Target, PAX-interacting protein 1 from *Steinernema glaseri* (the sequence may be a single domain of it): MLLSCTCLLQIPICLQGSLSTEETRFVTDTVEQLGGIIVSDIEKATCFVAKEVRISTKFLCAIGKHIPIVSMDWVRESKAQGRLLKGTDYLLKDKEQEEKLNICIERVVNMEVPFLQKWVICCLPGVKPGPSDVAKLTRCCGGIFV

Starting binder, an antibody Fv, with residues numbered sequentially along each chain: VH: QVQLQQSGADLVRPGASVKLSCTASGFTINNFFMHWVKQRPEQGLEWIGRIKAGNGDTKYAPKFQDKATLTADTSSNTAYLQLSSLTSEDTAVYYCGRGYVINSWGQGTTLTVSS VL: DIVMTQSQKLMSTSVGDRVSITCKASQIIRYFVAWYQQKPGQSPKPLIYLDDERHTGVPDRFTGSGSGTDFTLTINNVQSDDLADYFCLQLKSLPLTFGAGTKLELK

Every structure and every effect on binding described here is a computational prediction; none has been measured in the laboratory.

## Trial 1: VH Asn31Lys + VL Tyr31Phe

Under VH Asn31Lys + VL Tyr31Phe, the interface with the target is predicted to become weaker than that of the running best, which at this point is the starting design. VH Asn31, in CDR-H1, packs against target Leu34, and its side chain hydrogen-bonds to the backbone of target Gly82. VL Tyr31, in CDR-L1, hydrogen-bonds to target Glu43 and packs on target Lys44. Neither new side chain can be placed reliably in the model. A long, charged lysine is probably a poor substitute for a compact asparagine beside Leu34, but the two changes come together, so the loss cannot be assigned to either. The starting design stays the running best.

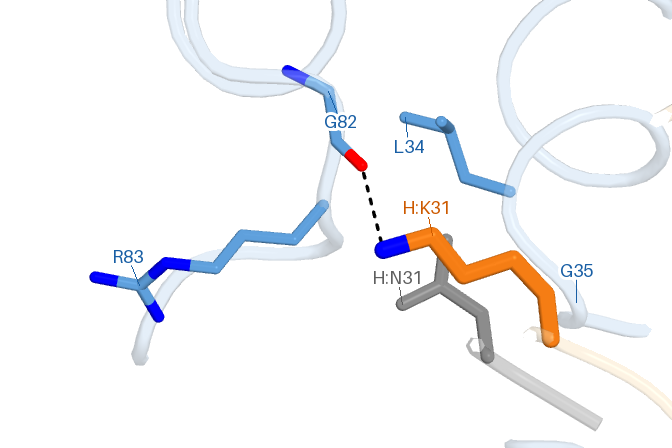
Close-up of VH Asn31Lys, with the old side chain in gray, the new one in orange and target residues Leu34, Gly35, Gly82 and Arg83 in blue. Dashes in these pictures mark polar contacts in a single prediction; the text counts only contacts that most of the models share.

## Trial 2: VL Tyr49Asn

VL Tyr49Asn is predicted to render the binder far less potent at binding the target than the running best. Tyr49 is a framework residue of VL. Its ring packs on target Ile37, and its side chain hydrogen-bonds to the backbone of target Ile38. The model gives no reliable position for Asn49, so neither contact can be counted on in the mutant. The likely reason for the loss is that asparagine, small and polar, cannot replace the broad aromatic surface that covers Ile37. The change is not kept.

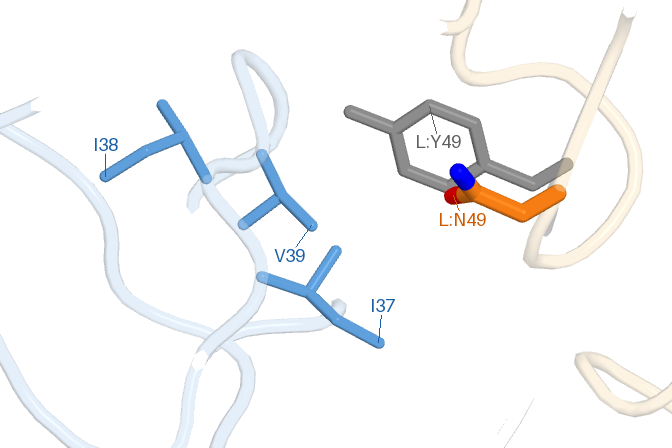
Close-up of VL Tyr49Asn beside target residues Ile37, Ile38 and Val39.

## Trial 3: VL Glu53Tyr

It is VL Glu53Tyr that is being evaluated, and the resulting binder is predicted to be a far looser binder of the target than the running best. Glu53, in CDR-L2, does several jobs at once. It forms a salt bridge with target Lys44, hydrogen-bonds to the side chain of target Ser40 and to the backbone of Ser40 and Asp41, and packs on Val39, Ser40 and Lys44. Tyr53 has no dependable position in the model. Tyrosine carries no negative charge, so it cannot restore the salt bridge, which probably accounts for part of the loss. The starting design remains the running best.

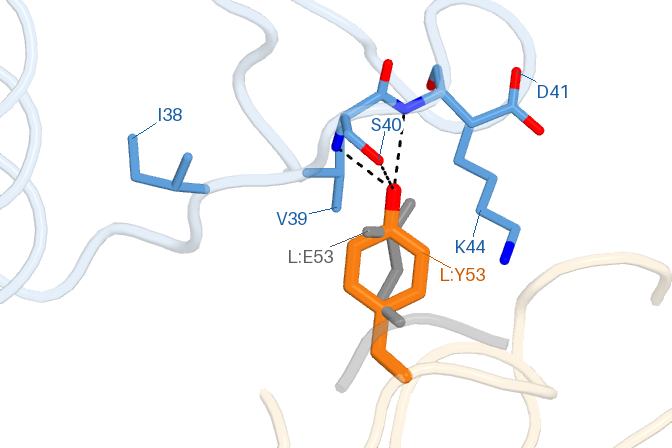
Close-up of VL Glu53Tyr beside target residues Ile38, Val39, Ser40, Asp41 and Lys44.

## Trial 4: VL Tyr31Lys

Under VL Tyr31Lys, the interface with the target is predicted to become neither stronger nor weaker. This mutant tests CDR-L1 position 31 alone. Lys31 still packs on target Lys44, but the hydrogen bond that Tyr31 makes to target Glu43 is gone. Elsewhere, VL Arg30 no longer sits close to target Arg139, which carries the same charge. The lost hydrogen bond and the eased repulsion may roughly offset each other. With no predicted gain, the change is not carried forward.

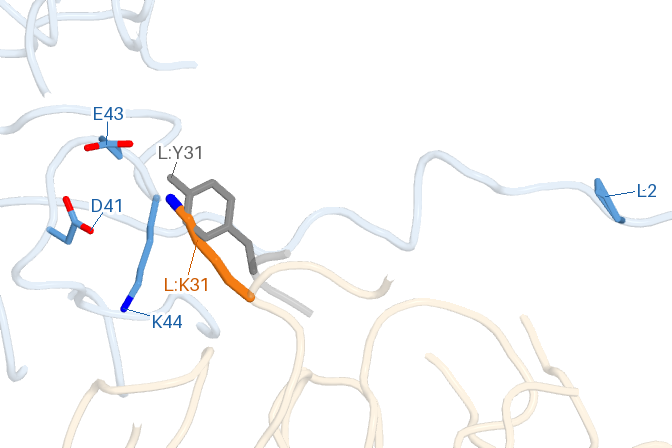
Close-up of VL Tyr31Lys beside target residues Leu2, Asp41, Glu43 and Lys44.

## Trial 5: VL Leu50Met

VL Leu50Met is predicted to render the binder more potent at binding the target than the running best. Leu50, in CDR-L2, packs on target Lys44, while its own backbone hydrogen-bonds to that same residue. Met50 keeps both contacts and adds packing on target Pro12. Methionine is also nonpolar but longer and more flexible than leucine, which plausibly lets it cover more of the target without disturbing the backbone bond. Leu50Met is carried forward, and this mutant becomes the running best.

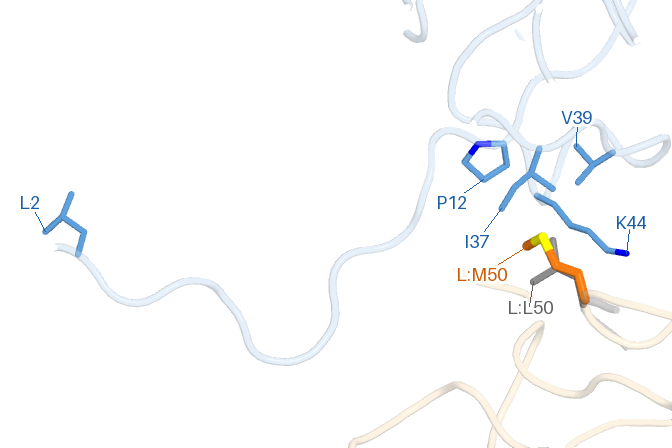
Close-up of VL Leu50Met beside target residues Leu2, Pro12, Ile37, Val39 and Lys44.

## Trial 6: VL Glu53Tyr + VL Leu91Ile

It is VL Glu53Tyr + VL Leu91Ile that is being evaluated, and the resulting binder is predicted to be a far looser binder of the target than the running best. Glu53 again holds target Lys44 by a salt bridge and target Ser40 by hydrogen bonds to its side chain and backbone. Leu91, in CDR-L3, has no lasting contact with the target. Neither replacement is placed with confidence. Glu53Tyr alone also gives a large predicted loss in Trial 3, so losing the glutamate is the likelier cause, although the effect of Leu91Ile is not isolated. Neither change is kept.

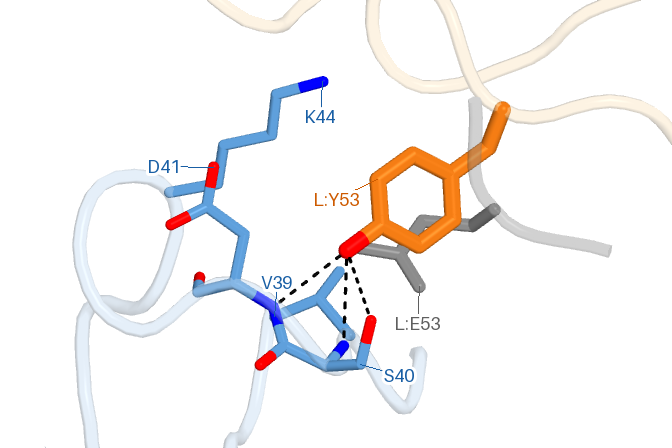
Close-up of VL Glu53Tyr beside target residues Val39, Ser40, Asp41 and Lys44.

## Trial 7: VL Met50Gln + VL Glu53Tyr

Under VL Met50Gln + VL Glu53Tyr, the interface with the target is predicted to become much weaker. Both changes fall in CDR-L2. Met50 packs on target Pro12 and Lys44, and Glu53 provides the salt bridge to Lys44 and the hydrogen bonds to Ser40. The model settles on no clear position for either new side chain. The missing negative charge at position 53 again offers a likely explanation, since that change does badly alone. Whether the polar glutamine adds to the damage cannot be told from this pair. The running best keeps Met50 and Glu53.

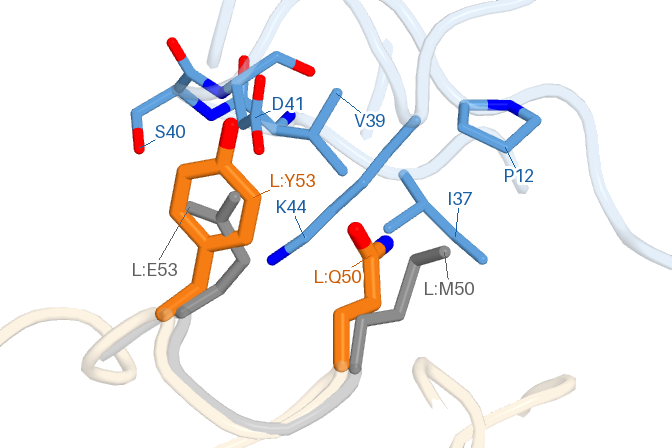
Close-up of VL Met50Gln and VL Glu53Tyr, laid onto the pose of the earlier design, beside target residues Pro12, Ile37, Val39, Ser40, Asp41 and Lys44.

## Trial 8: VL Tyr49Phe

VL Tyr49Phe is predicted to render the binder as potent at binding the target as the running best. Removing the hydroxyl of Tyr49 costs the hydrogen bond to the backbone of target Ile38, but Phe49 still packs on target Ile37. Set beside the large predicted loss with Asn49, this suggests that the aromatic ring matters more here than the hydroxyl. The change brings no predicted gain and is not carried forward.

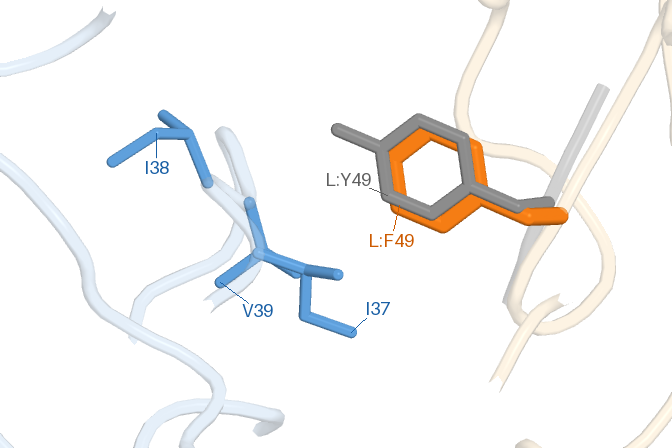
Close-up of VL Tyr49Phe beside target residues Ile37, Ile38 and Val39.

## Trial 9: VH Phe33Tyr + VL Leu94Ile

It is VH Phe33Tyr + VL Leu94Ile that is being evaluated, and the resulting binder is predicted to be a tighter binder of the target than the running best. Phe33, in CDR-H1, makes only slight contact with target Leu8, whereas Tyr33 packs on target Gln10. Position 94, in CDR-L3, has no lasting target contact before or after. Tyrosine's added polar group may suit the polar Gln10 better, but the pair does not show which change brings the improvement. Both are carried forward in the new running best.

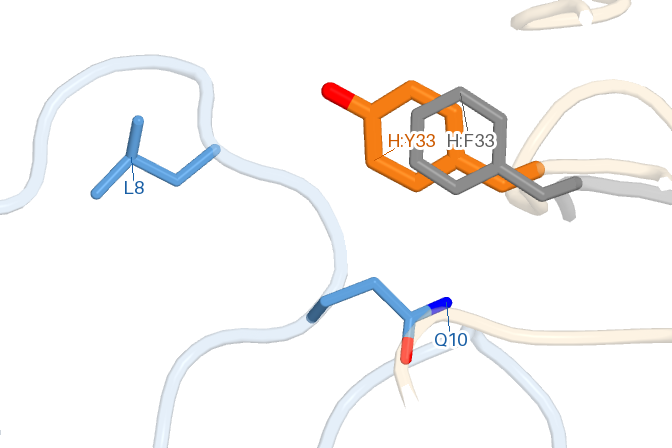
Close-up of VH Phe33Tyr beside target residues Leu8 and Gln10.

## Trial 10: VH Lys52Tyr + VL Tyr31Phe

Under VH Lys52Tyr + VL Tyr31Phe, the interface with the target is predicted to become stronger. Lys52, in CDR-H2, has no lasting contact with the target, while Tyr52 packs on target Leu9. In CDR-L1, Tyr31 packs on target Lys44, and Phe31 packs on both Glu43 and Lys44. The whole pose also shifts: VH Tyr33 gains packing on target Ile11, and VL Met50 exchanges Pro12 for Ile13. An aromatic ring plausibly suits nonpolar Leu9 better than a charged lysine does, yet the credit cannot be divided between the two changes. Both are carried forward, and this mutant is the new running best.

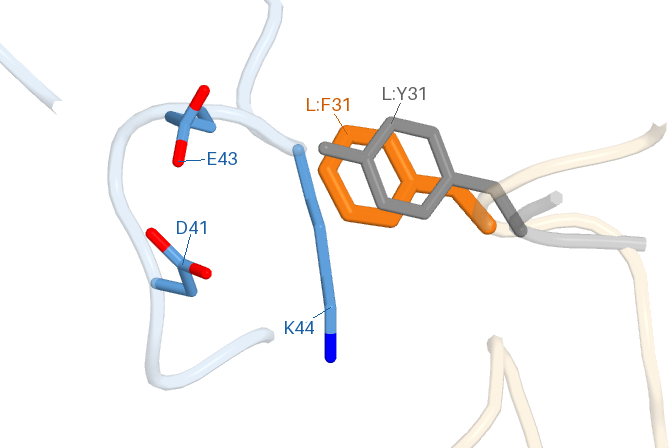
Close-up of VL Tyr31Phe beside target residues Asp41, Glu43 and Lys44.

## Trial 11: VL Tyr49Phe

VL Tyr49Phe, now tried on the new running best, is predicted to render the binder equally potent at binding the target. As before, the ring keeps its packing on target Ile37 and the hydrogen bond to the backbone of Ile38 disappears. VL Met50 also loses its packing on target Val39. The repeated result supports the inference that an aromatic ring is the main need at position 49. Tyr49 is retained.

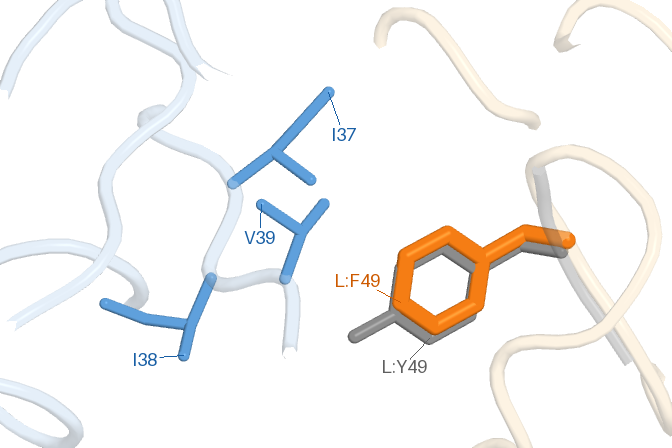
Close-up of VL Tyr49Phe in the newer background, beside target residues Ile37, Ile38 and Val39.

## Trial 12: VH Asn31Phe + VH Asp57Thr

It is VH Asn31Phe + VH Asp57Thr that is being evaluated, and the resulting binder is predicted to be a looser binder of the target than the running best. Asn31 packs on target Leu34 and Arg83 and hydrogen-bonds to the backbone of Gly82. Phe31 packs on Gly82 and Arg83 but loses Leu34 and the hydrogen bond, which its nonpolar side chain cannot make. Asp57, in CDR-H2, has only a glancing contact with target Leu9, and Thr57 has none that lasts. The lost hydrogen bond may matter most, though the pair leaves this unproven. Neither change is kept.

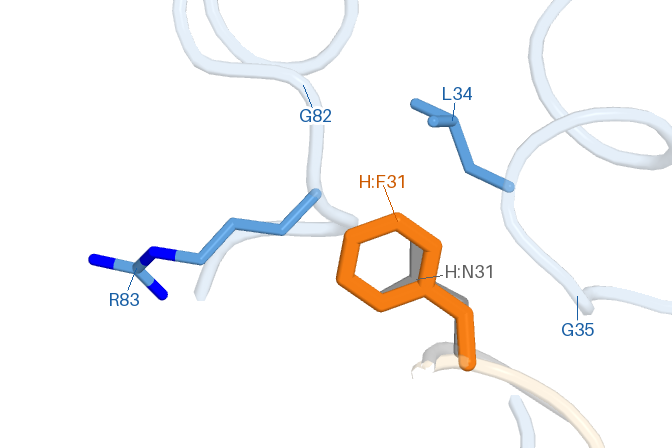
Close-up of VH Asn31Phe beside target residues Leu34, Gly35, Gly82 and Arg83.

## Trial 13: VH Phe32Lys + VH Lys59Ile

Under VH Phe32Lys + VH Lys59Ile, the interface with the target is predicted to become much weaker. Phe32, in CDR-H1, packs on target Gln33, Leu34 and Gly35. Lys59, in CDR-H2, has no lasting target contact. Neither new side chain has a trustworthy position in the model. Exchanging an aromatic ring for a flexible, charged chain probably sacrifices the packing around Leu34, but the share due to Lys59Ile remains unknown. The running best is unchanged.

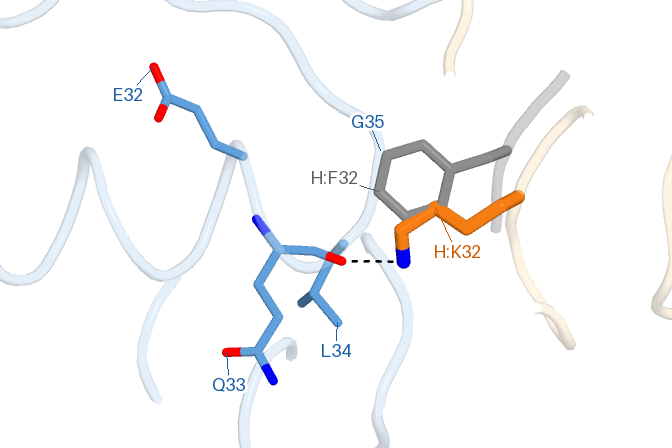
Close-up of VH Phe32Lys beside target residues Glu32, Gln33, Leu34 and Gly35.

## Trial 14: VH Asn55Asp

VH Asn55Asp is predicted to render the binder as potent at binding the target as the running best. Asn55, in CDR-H2, touches target Leu9 only lightly, and Asp55 has no lasting contact. Small rearrangements follow: VH Tyr100 gains packing on target Gln10, while VH Asn31 loses Arg83, VH Tyr33 loses Ile11 and VL Met50 loses Ile13. A residue so lightly engaged probably has little to lose, but the contacts do not explain why these further losses carry no predicted cost. Asn55 stays.

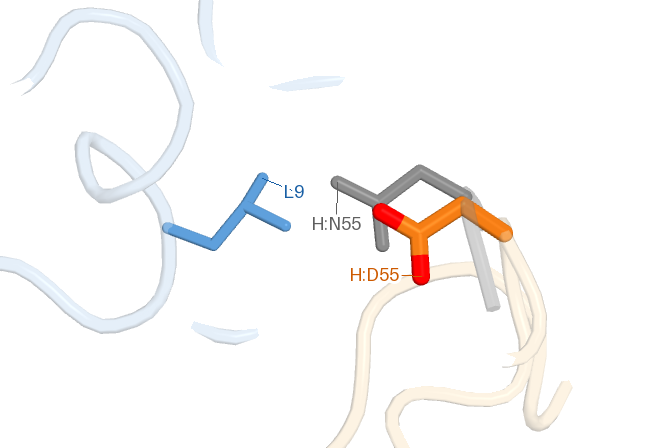
Close-up of VH Asn55Asp beside target residue Leu9.

## Trial 15: VH Tyr33Phe + VH Asp57Glu

It is VH Tyr33Phe + VH Asp57Glu that is being evaluated, and the resulting binder is predicted to be as tight a binder of the target as the running best. Tyr33 packs on target Leu9 and Ile11; after a shift in the pose, Phe33 packs on Leu8 instead. Asp57 gives up its faint contact with Leu9, and Glu57 finds no lasting one. Either aromatic residue can apparently find nonpolar target surface from position 33, though the paired change could hide opposing effects. Neither change is carried forward.

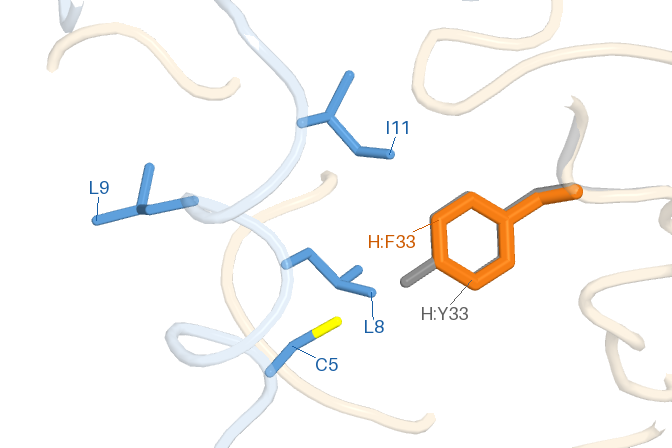
Close-up of VH Tyr33Phe beside target residues Cys5, Leu8, Leu9 and Ile11.

## Trial 16: VH Asn31Asp + VH Arg50Phe

Under VH Asn31Asp + VH Arg50Phe, the interface with the target is predicted to become weaker. Asn31 gives up its packing on target Leu34 and Arg83 and its hydrogen bond to the backbone of Gly82. Asp31 makes only light contact with Gln10, Leu34, Gly35 and Gly82. Arg50, near the start of CDR-H2, has no lasting target contact, whereas Phe50 packs on target Leu8. That new packing evidently does not rescue the pair, and the weakened hold at position 31 is a plausible reason. Neither change is kept.

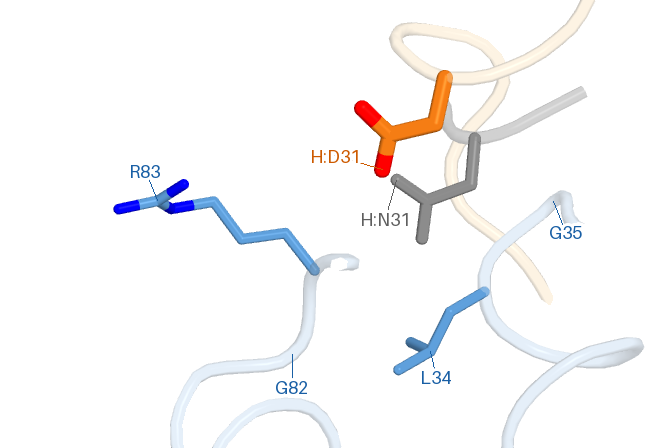
Close-up of VH Asn31Asp beside target residues Leu34, Gly35, Gly82 and Arg83.

## The overall best

The best design overall is the mutant from Trial 10. It carries VH Phe33Tyr and Lys52Tyr together with VL Tyr31Phe, Leu50Met and Leu94Ile, and is predicted to bind far more strongly than the starting design. Its modelled interface deserves moderate confidence.

Final design: VH: QVQLQQSGADLVRPGASVKLSCTASGFTINNFYMHWVKQRPEQGLEWIGRIYAGNGDTKYAPKFQDKATLTADTSSNTAYLQLSSLTSEDTAVYYCGRGYVINSWGQGTTLTVSS VL: DIVMTQSQKLMSTSVGDRVSITCKASQIIRFFVAWYQQKPGQSPKPLIYMDDERHTGVPDRFTGSGSGTDFTLTINNVQSDDLADYFCLQLKSIPLTFGAGTKLELK

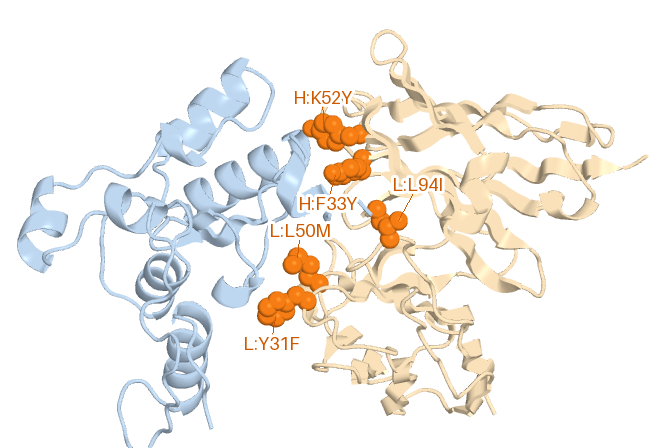
The whole final complex, with the target in pale blue, the binder in pale orange and the side chains that differ from the start as orange spheres.

## What this target wants from a binder

The predictions favor a light chain that pairs charge with nonpolar cover. VL position 53 needs a glutamate for target Lys44 and Ser40; tyrosine there is predicted to be very costly, even alone. VL position 49 needs an aromatic ring over target Ile37: phenylalanine serves as well as tyrosine, while asparagine does not. At VL position 50, methionine is favored over leucine. VL position 31 is more tolerant, since lysine alone is neutral and phenylalanine appears in both a weaker and a stronger pair.

On the heavy chain, the predictions favor keeping Asn31, which reaches target Leu34 and the backbone of Gly82. Lysine, phenylalanine and aspartate all accompany predicted losses there, though always alongside a second change. Phe32 also looks important, and a lysine there is best avoided, with the same reservation. Aromatic residues at positions 33 and 52 suit the nonpolar surface around target Leu9, but their individual contributions are not isolated. VH Asn55 touches the target only lightly, and its change to aspartate is predicted to make little difference.